The starting design is a helical minibinder of 91 residues, set against a DUF493 domain-containing protein.

Target: MSKEQNPEAFYTKLKSQLQDTTLWPAEYLYKFIIKSELNKIAEIEAIFNHLGAVIKTKESSNGKYTSVSINVRMKNPDQVIEKYKEVAKKIEGVISL

Starting design: NPEEARIQRLLLALQPWAQQVARRYGAEFPDVFREIPDLIDRFARENRDTISAESLLALFDDLKEPMEGFSGDAREIFELGIDEFEEEAAQ

Modelled complex:
Amino acid sequence: MSKEQNPEAFYTKLKSQLQDTTLWPAEYLYKFIIKSELNKIAEIEAIFNHLGAVIKTKESSNGKYTSVSINVRMKNPDQVIEKYKEVAKKIEGVISL
Amino acid sequence: NPEEARIQRLLLALQPWAQQVARRYGAEFPDVFREIPDLIDRFARENRDTISAESLLALFDDLKEPMEGFSGDAREIFELGIDEFEEEAAQ
């Protein structure tokens, strides 16, 4: 967990909320902010491409930062959390929304 | 109710997101980034049973105000994140 302090509290609350409010499988929307480096954008895409995700990017006004929005069908809340953890592990400096 | 689920997720994500930004960039703007988590926490307490897309959009506008007159990477990241939250809330 080198990227965030105590993210498990967030994951625990999110999982409970997803279980209580949503029937699974369902579409889930991820949003991440990273530096606008082609390798980081490609790394995030690679985590989701095999799931049939729809991916959109938007740059900040000076172009230095990119938000990556990922719409993807997820089987259950555990899969949602697993992908948050995978992104945090593989991508340095990611800010999760 | 998909709208309720979306709004509740947004509320849950706001404080962790603000803390991520503050930890990485808050040294440049310490007073501003301390104020933002407090604003979010107060909003959540005062609106626990009445949160709506409209109230969240109003919060997002309030969060932009402390950043007026500043520039640089912290501002860019913060505004990009707020724009994304606004887009999601408006759905």

All structures and outcomes here are computed, and none has been confirmed by experiment.

Two binder helices form the interface. Helix 1 lays L12 against the target's helical residues F10, K13 and L14, then reaches toward the target's C-terminal tail. Helix 4 lies on the target's strands, where its L80 nestles among several residues and its E84 pairs with two lysines. Each candidate is compared with the working design, the best so far, which at first is the starting design.

The first swap is Q20Y in helix 1, where the glutamine rests on target I95 and hydrogen-bonds to the backbone of S96. The binder ends up binding worse in the prediction. Tyrosine touches target I95 and E4 but loses the hydrogen bond, which the added bulk apparently cannot replace.

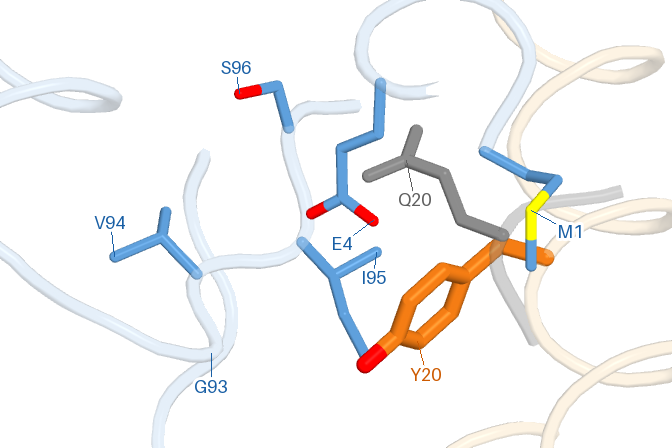
Q20Y near target E4, I95 and S96, with the old side chain gray, the new one orange and target residues blue. Here and below, any dashes link polar atoms that lie close in one sampled model; the description keeps to bonds found in a majority of the models.

In helix 4, E84K replaces a glutamate that forms salt bridges with target K31 and K58 and a hydrogen bond with S67. For this variant, predicted binding deteriorates sharply. The lysine keeps only a contact with target K31, and is probably repelled by the two positive charges.

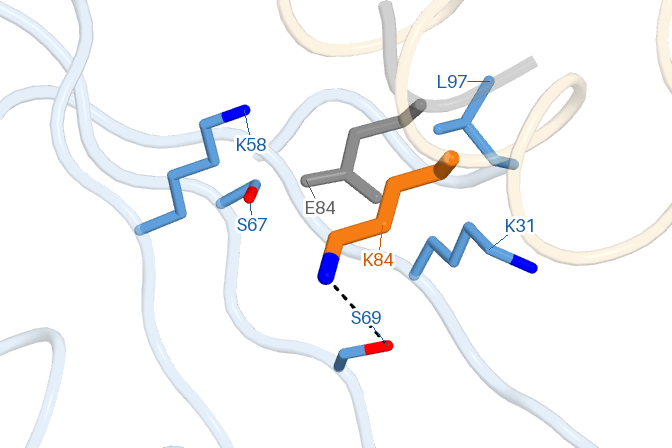
E84K among target K31, K58 and S67.

The next candidate combines Q8M and R23P in helix 1, where Q8 contacts target Q17 and R23 pairs with target E4. Together they greatly weaken predicted affinity. Methionine only grazes Q17, proline finds no steady partner, and binder L12 loses target F10 and K13. Proline may distort the helix, though the two effects cannot be separated.

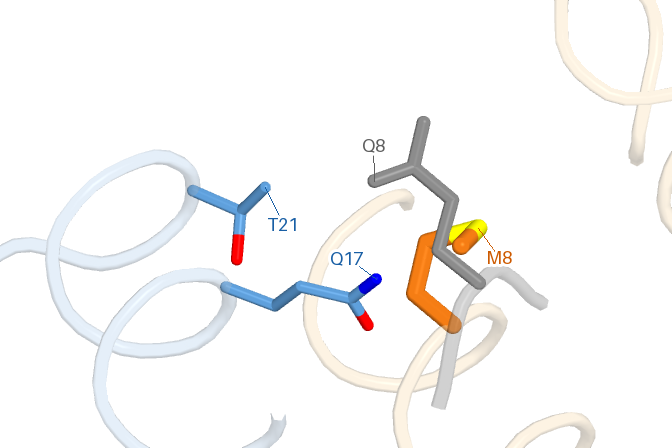
Q8M beside target Q17 and T21.

F85D changes a helix 4 phenylalanine that leans on L97, the target's terminal residue. The prediction flags a large loss of affinity. The variant cannot be placed reliably on the target, so its contacts are unknown, but a charge is plausibly costly in this hydrophobic spot.

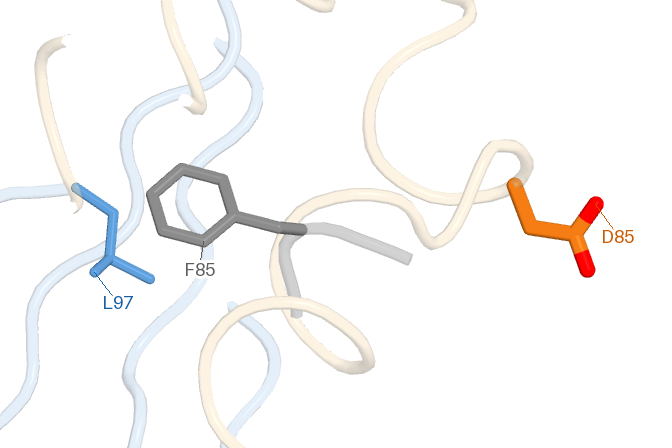
F85D laid onto the earlier design's pose, beside target L97.

R23D and E88D come together, altering the helix 1 partner of target E4 and a helix 4 residue touching target L29. The binder is expected to bind about as well as before. D23 has no steady contact, while D88 forms a salt bridge with target K31, so one ion pair may offset another. Neither swap is kept.

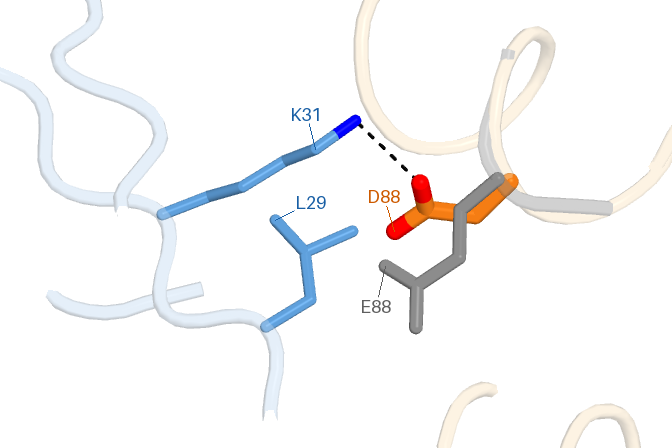
E88D with target L29 and K31.

Q8R and P16Y replace helix 1 residues that touch target Q17 and F10, respectively. For this candidate, predicted binding improves, and both swaps enter the working design. R8 hardly reaches Q17, whereas Y16 spreads across target P7, F10 and S96. Broader packing and removal of a helical proline are likely explanations, although neither swap is tested alone.

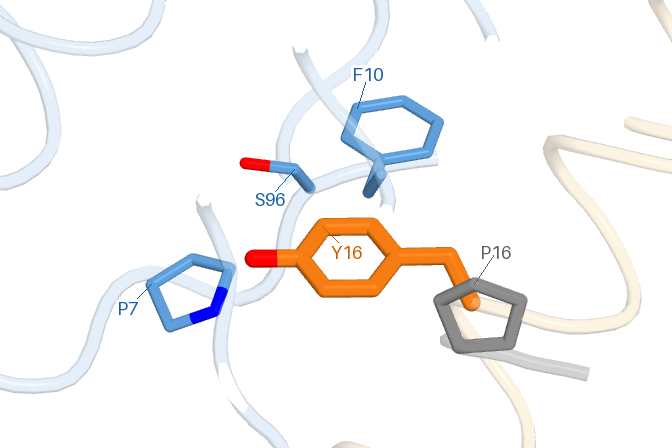
P16Y against target P7, F10 and S96.

D73W, in helix 4, replaces an aspartate that forms a salt bridge with target K64 and a hydrogen bond with Y65. The swap weakens computed affinity. Tryptophan touches both residues but makes neither polar interaction, suggesting that contact alone is not enough here.

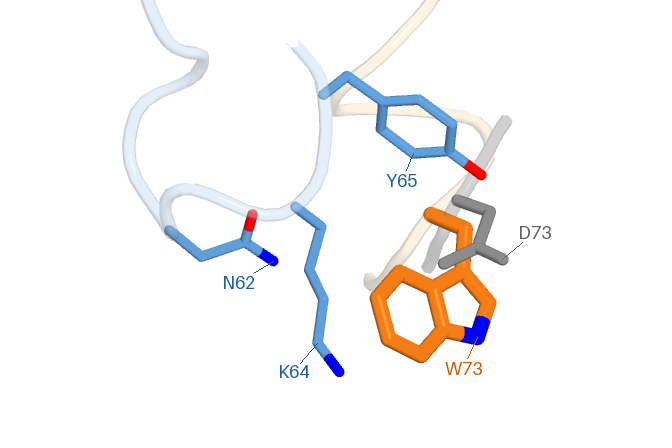
D73W near target N62, K64 and Y65.

L12E alters the helix 1 leucine that now lies against target F10, K13, L14 and Q17. A large affinity loss is predicted. Glutamate hydrogen-bonds to Q17 but gives up the packing, probably because a carboxylate suits the oily surface of F10 and L14 poorly.

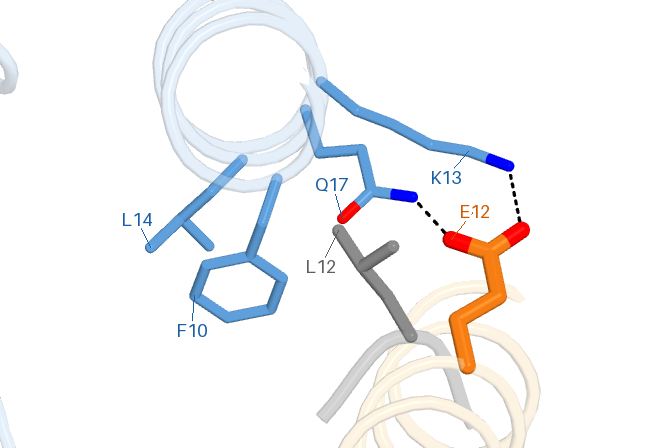
L12E facing target F10, K13, L14 and Q17.

Another candidate pairs R23H with L80Y. Binder R23 now only brushes target Q5, while L80 sits among target I33, K58, S60, Y65, T66 and S67. The binder ends up with far worse predicted binding. Histidine reaches target K3 and Q5; tyrosine gains hydrogen bonds but loses target Y65 and T66, and binder E76 loses backbone bonds to the neighboring target loop. The ring may fit the leucine's pocket badly, though R23H could share the blame.

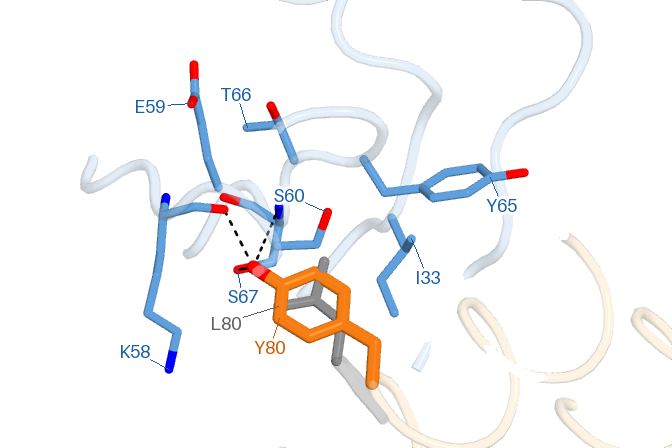
L80Y among target I33, K58, S60, Y65 and S67.

A13V enlarges a helix 1 alanine that scarcely reaches target F10 and L97. Modelled binding persists essentially unchanged, and the swap is set aside. Valine does settle against both residues, but this extra contact seems to be worth little.

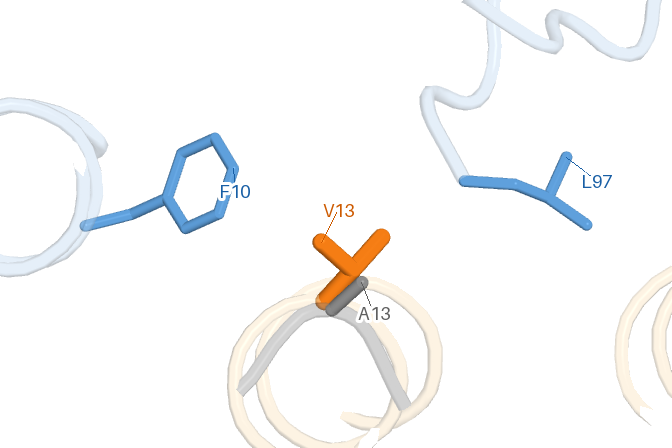
A13V with target F10 and L97.

D73L returns to the aspartate bonded to target K64 and Y65. This swap lowers predicted affinity. Like tryptophan, leucine keeps the contacts without the salt bridge or hydrogen bond, and binder E76 also rearranges its bonds. Two differently sized replacements thus point to the aspartate's polar interactions as what matters.

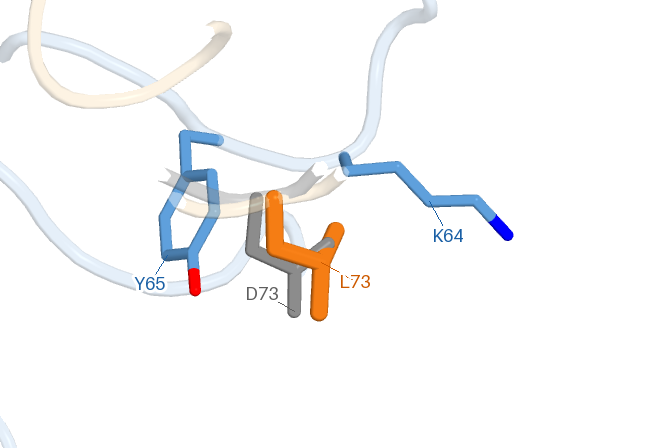
D73L beside target K64 and Y65.

R23D and R24P change neighbors in helix 1. R23 grazes target Q5, while R24 touches target G93 and I95 and hydrogen-bonds to the G93 backbone. The prediction signals a loss of affinity. D23 remains marginal, and P24 has no steady contact. Since R23D was tolerated in another pairing, suspicion falls on the proline, which removes a hold on the tail and may disturb the helix.

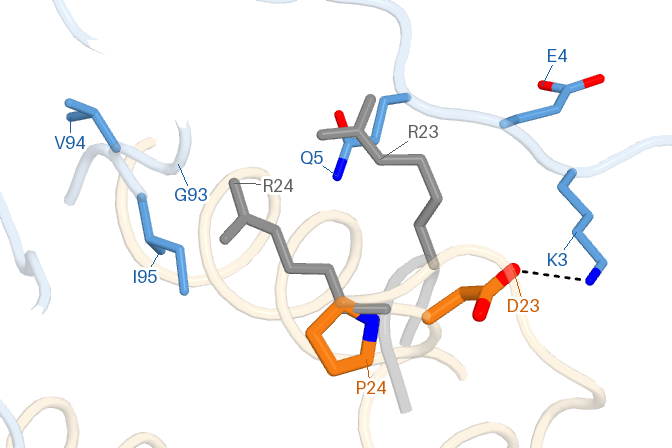
R23D and R24P near target Q5, G93, V94 and I95.

E84Q removes the charge from the glutamate that bridges target K31 and K58. The binder is expected to bind worse. Glutamine hydrogen-bonds to target K31 and S69 and keeps the packing, but both salt bridges vanish. With a neutral residue costly and a positive one more so, negative charge appears to be what this site favors.

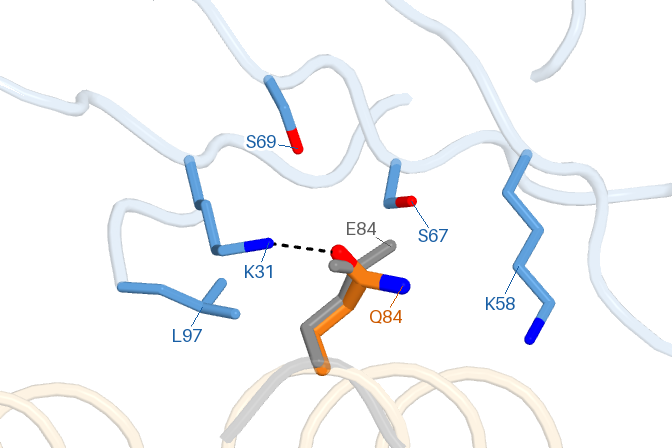
E84Q among target K31, K58, S67 and S69.

A13K revisits the alanine at the edge of target F10 and L97. For this variant, computed binding improves, and the swap joins the working design. The lysine lies along both residues and hydrogen-bonds to target Y28, while binder R9 gains bonds to target T21 and T22. Valine supplied similar packing without benefit, so the longer reach and polar tip probably make the difference.

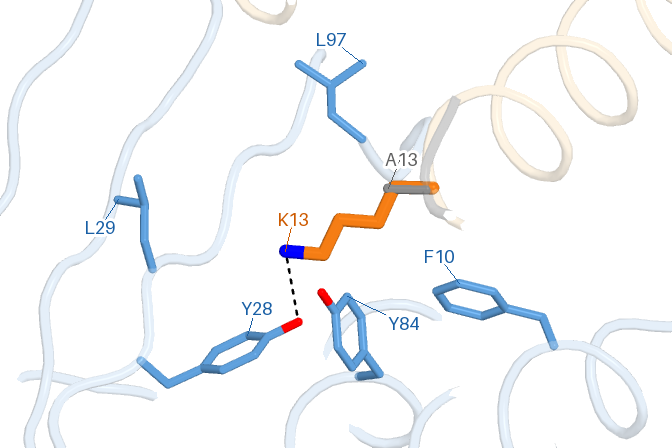
A13K with target F10, Y28 and L97.

P37F replaces a helix 2 proline that has no steady contact with the target. The swap improves predicted affinity and is carried forward. Phenylalanine makes no steady contact either, so the contacts do not explain the gain; removing proline may stabilize the binder's own helix.

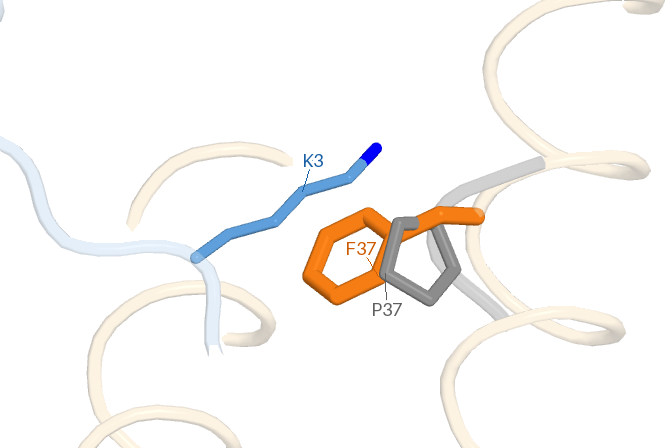
P37F with target K3.

F37A then trims that phenylalanine, which sits clear of the interface. The prediction indicates little change in affinity, and F37 stays. Alanine also lacks a target partner, supporting the idea that losing proline matters more than gaining a ring.

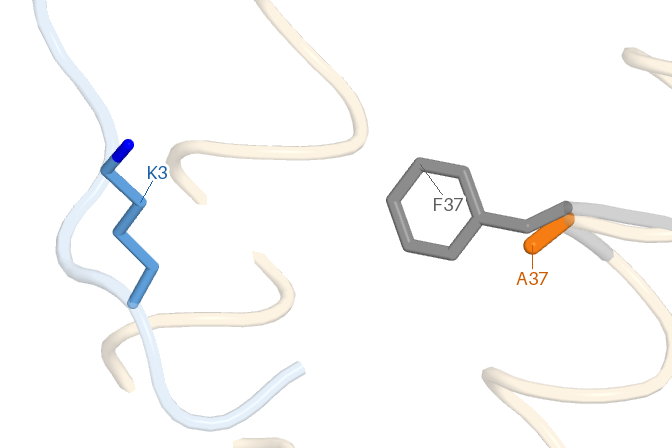
F37A with target K3.

G26F adds a ring at a helix 1 glycine with no steady target contact. The binder ends up with about the same predicted binding, so glycine is retained. The new side chain likewise finds no partner on the target, which probably explains the indifference.

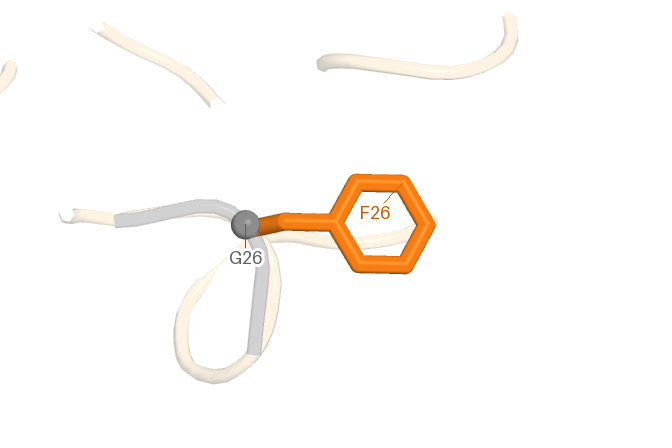
G26F, with no target residue close enough to be drawn.

The best design overall carries Q8R, A13K, P16Y and P37F, and is predicted to bind far better than the start, with a confidently modelled interface.

Final design: NPEEARIRRLLLKLQYWAQQVARRYGAEFPDVFREIFDLIDRFARENRDTISAESLLALFDDLKEPMEGFSGDAREIFELGIDEFEEEAAQ

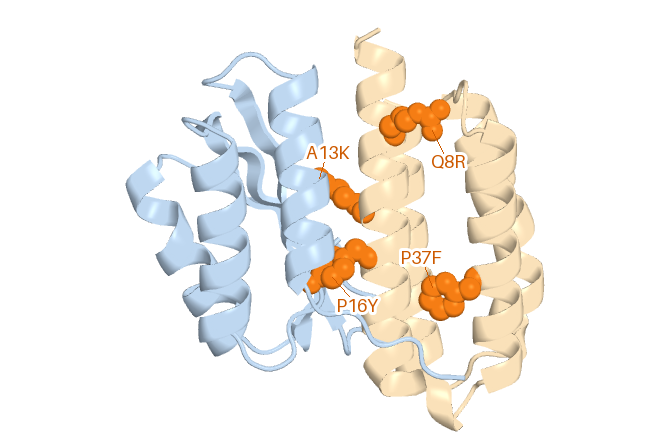
The final complex, with the target pale blue, the binder pale orange and side chains that differ from the start as orange spheres.

Against this target, the predictions favor hydrophobic anchors bordered by well-matched polar groups. On helix 1, that means leucine at 12 against target F10 and L14, a long side chain with a polar tip at 13 to reach target Y28, and hydrogen-bond donors at 20 and 24 for the backbone of the target's tail. On helix 4, it means a hydrophobic residue at 85 against target L97, and acids at 73 and 84 to meet target K64 and the K31 and K58 pair. Tyrosine at 16 and leucine at 80 also appear favored, though the evidence for them, as for position 24, comes from paired swaps.

The predictions disfavor charges at the hydrophobic anchors, bulk bought at the cost of a salt bridge or hydrogen bond, and proline at the helical positions examined, even away from the interface.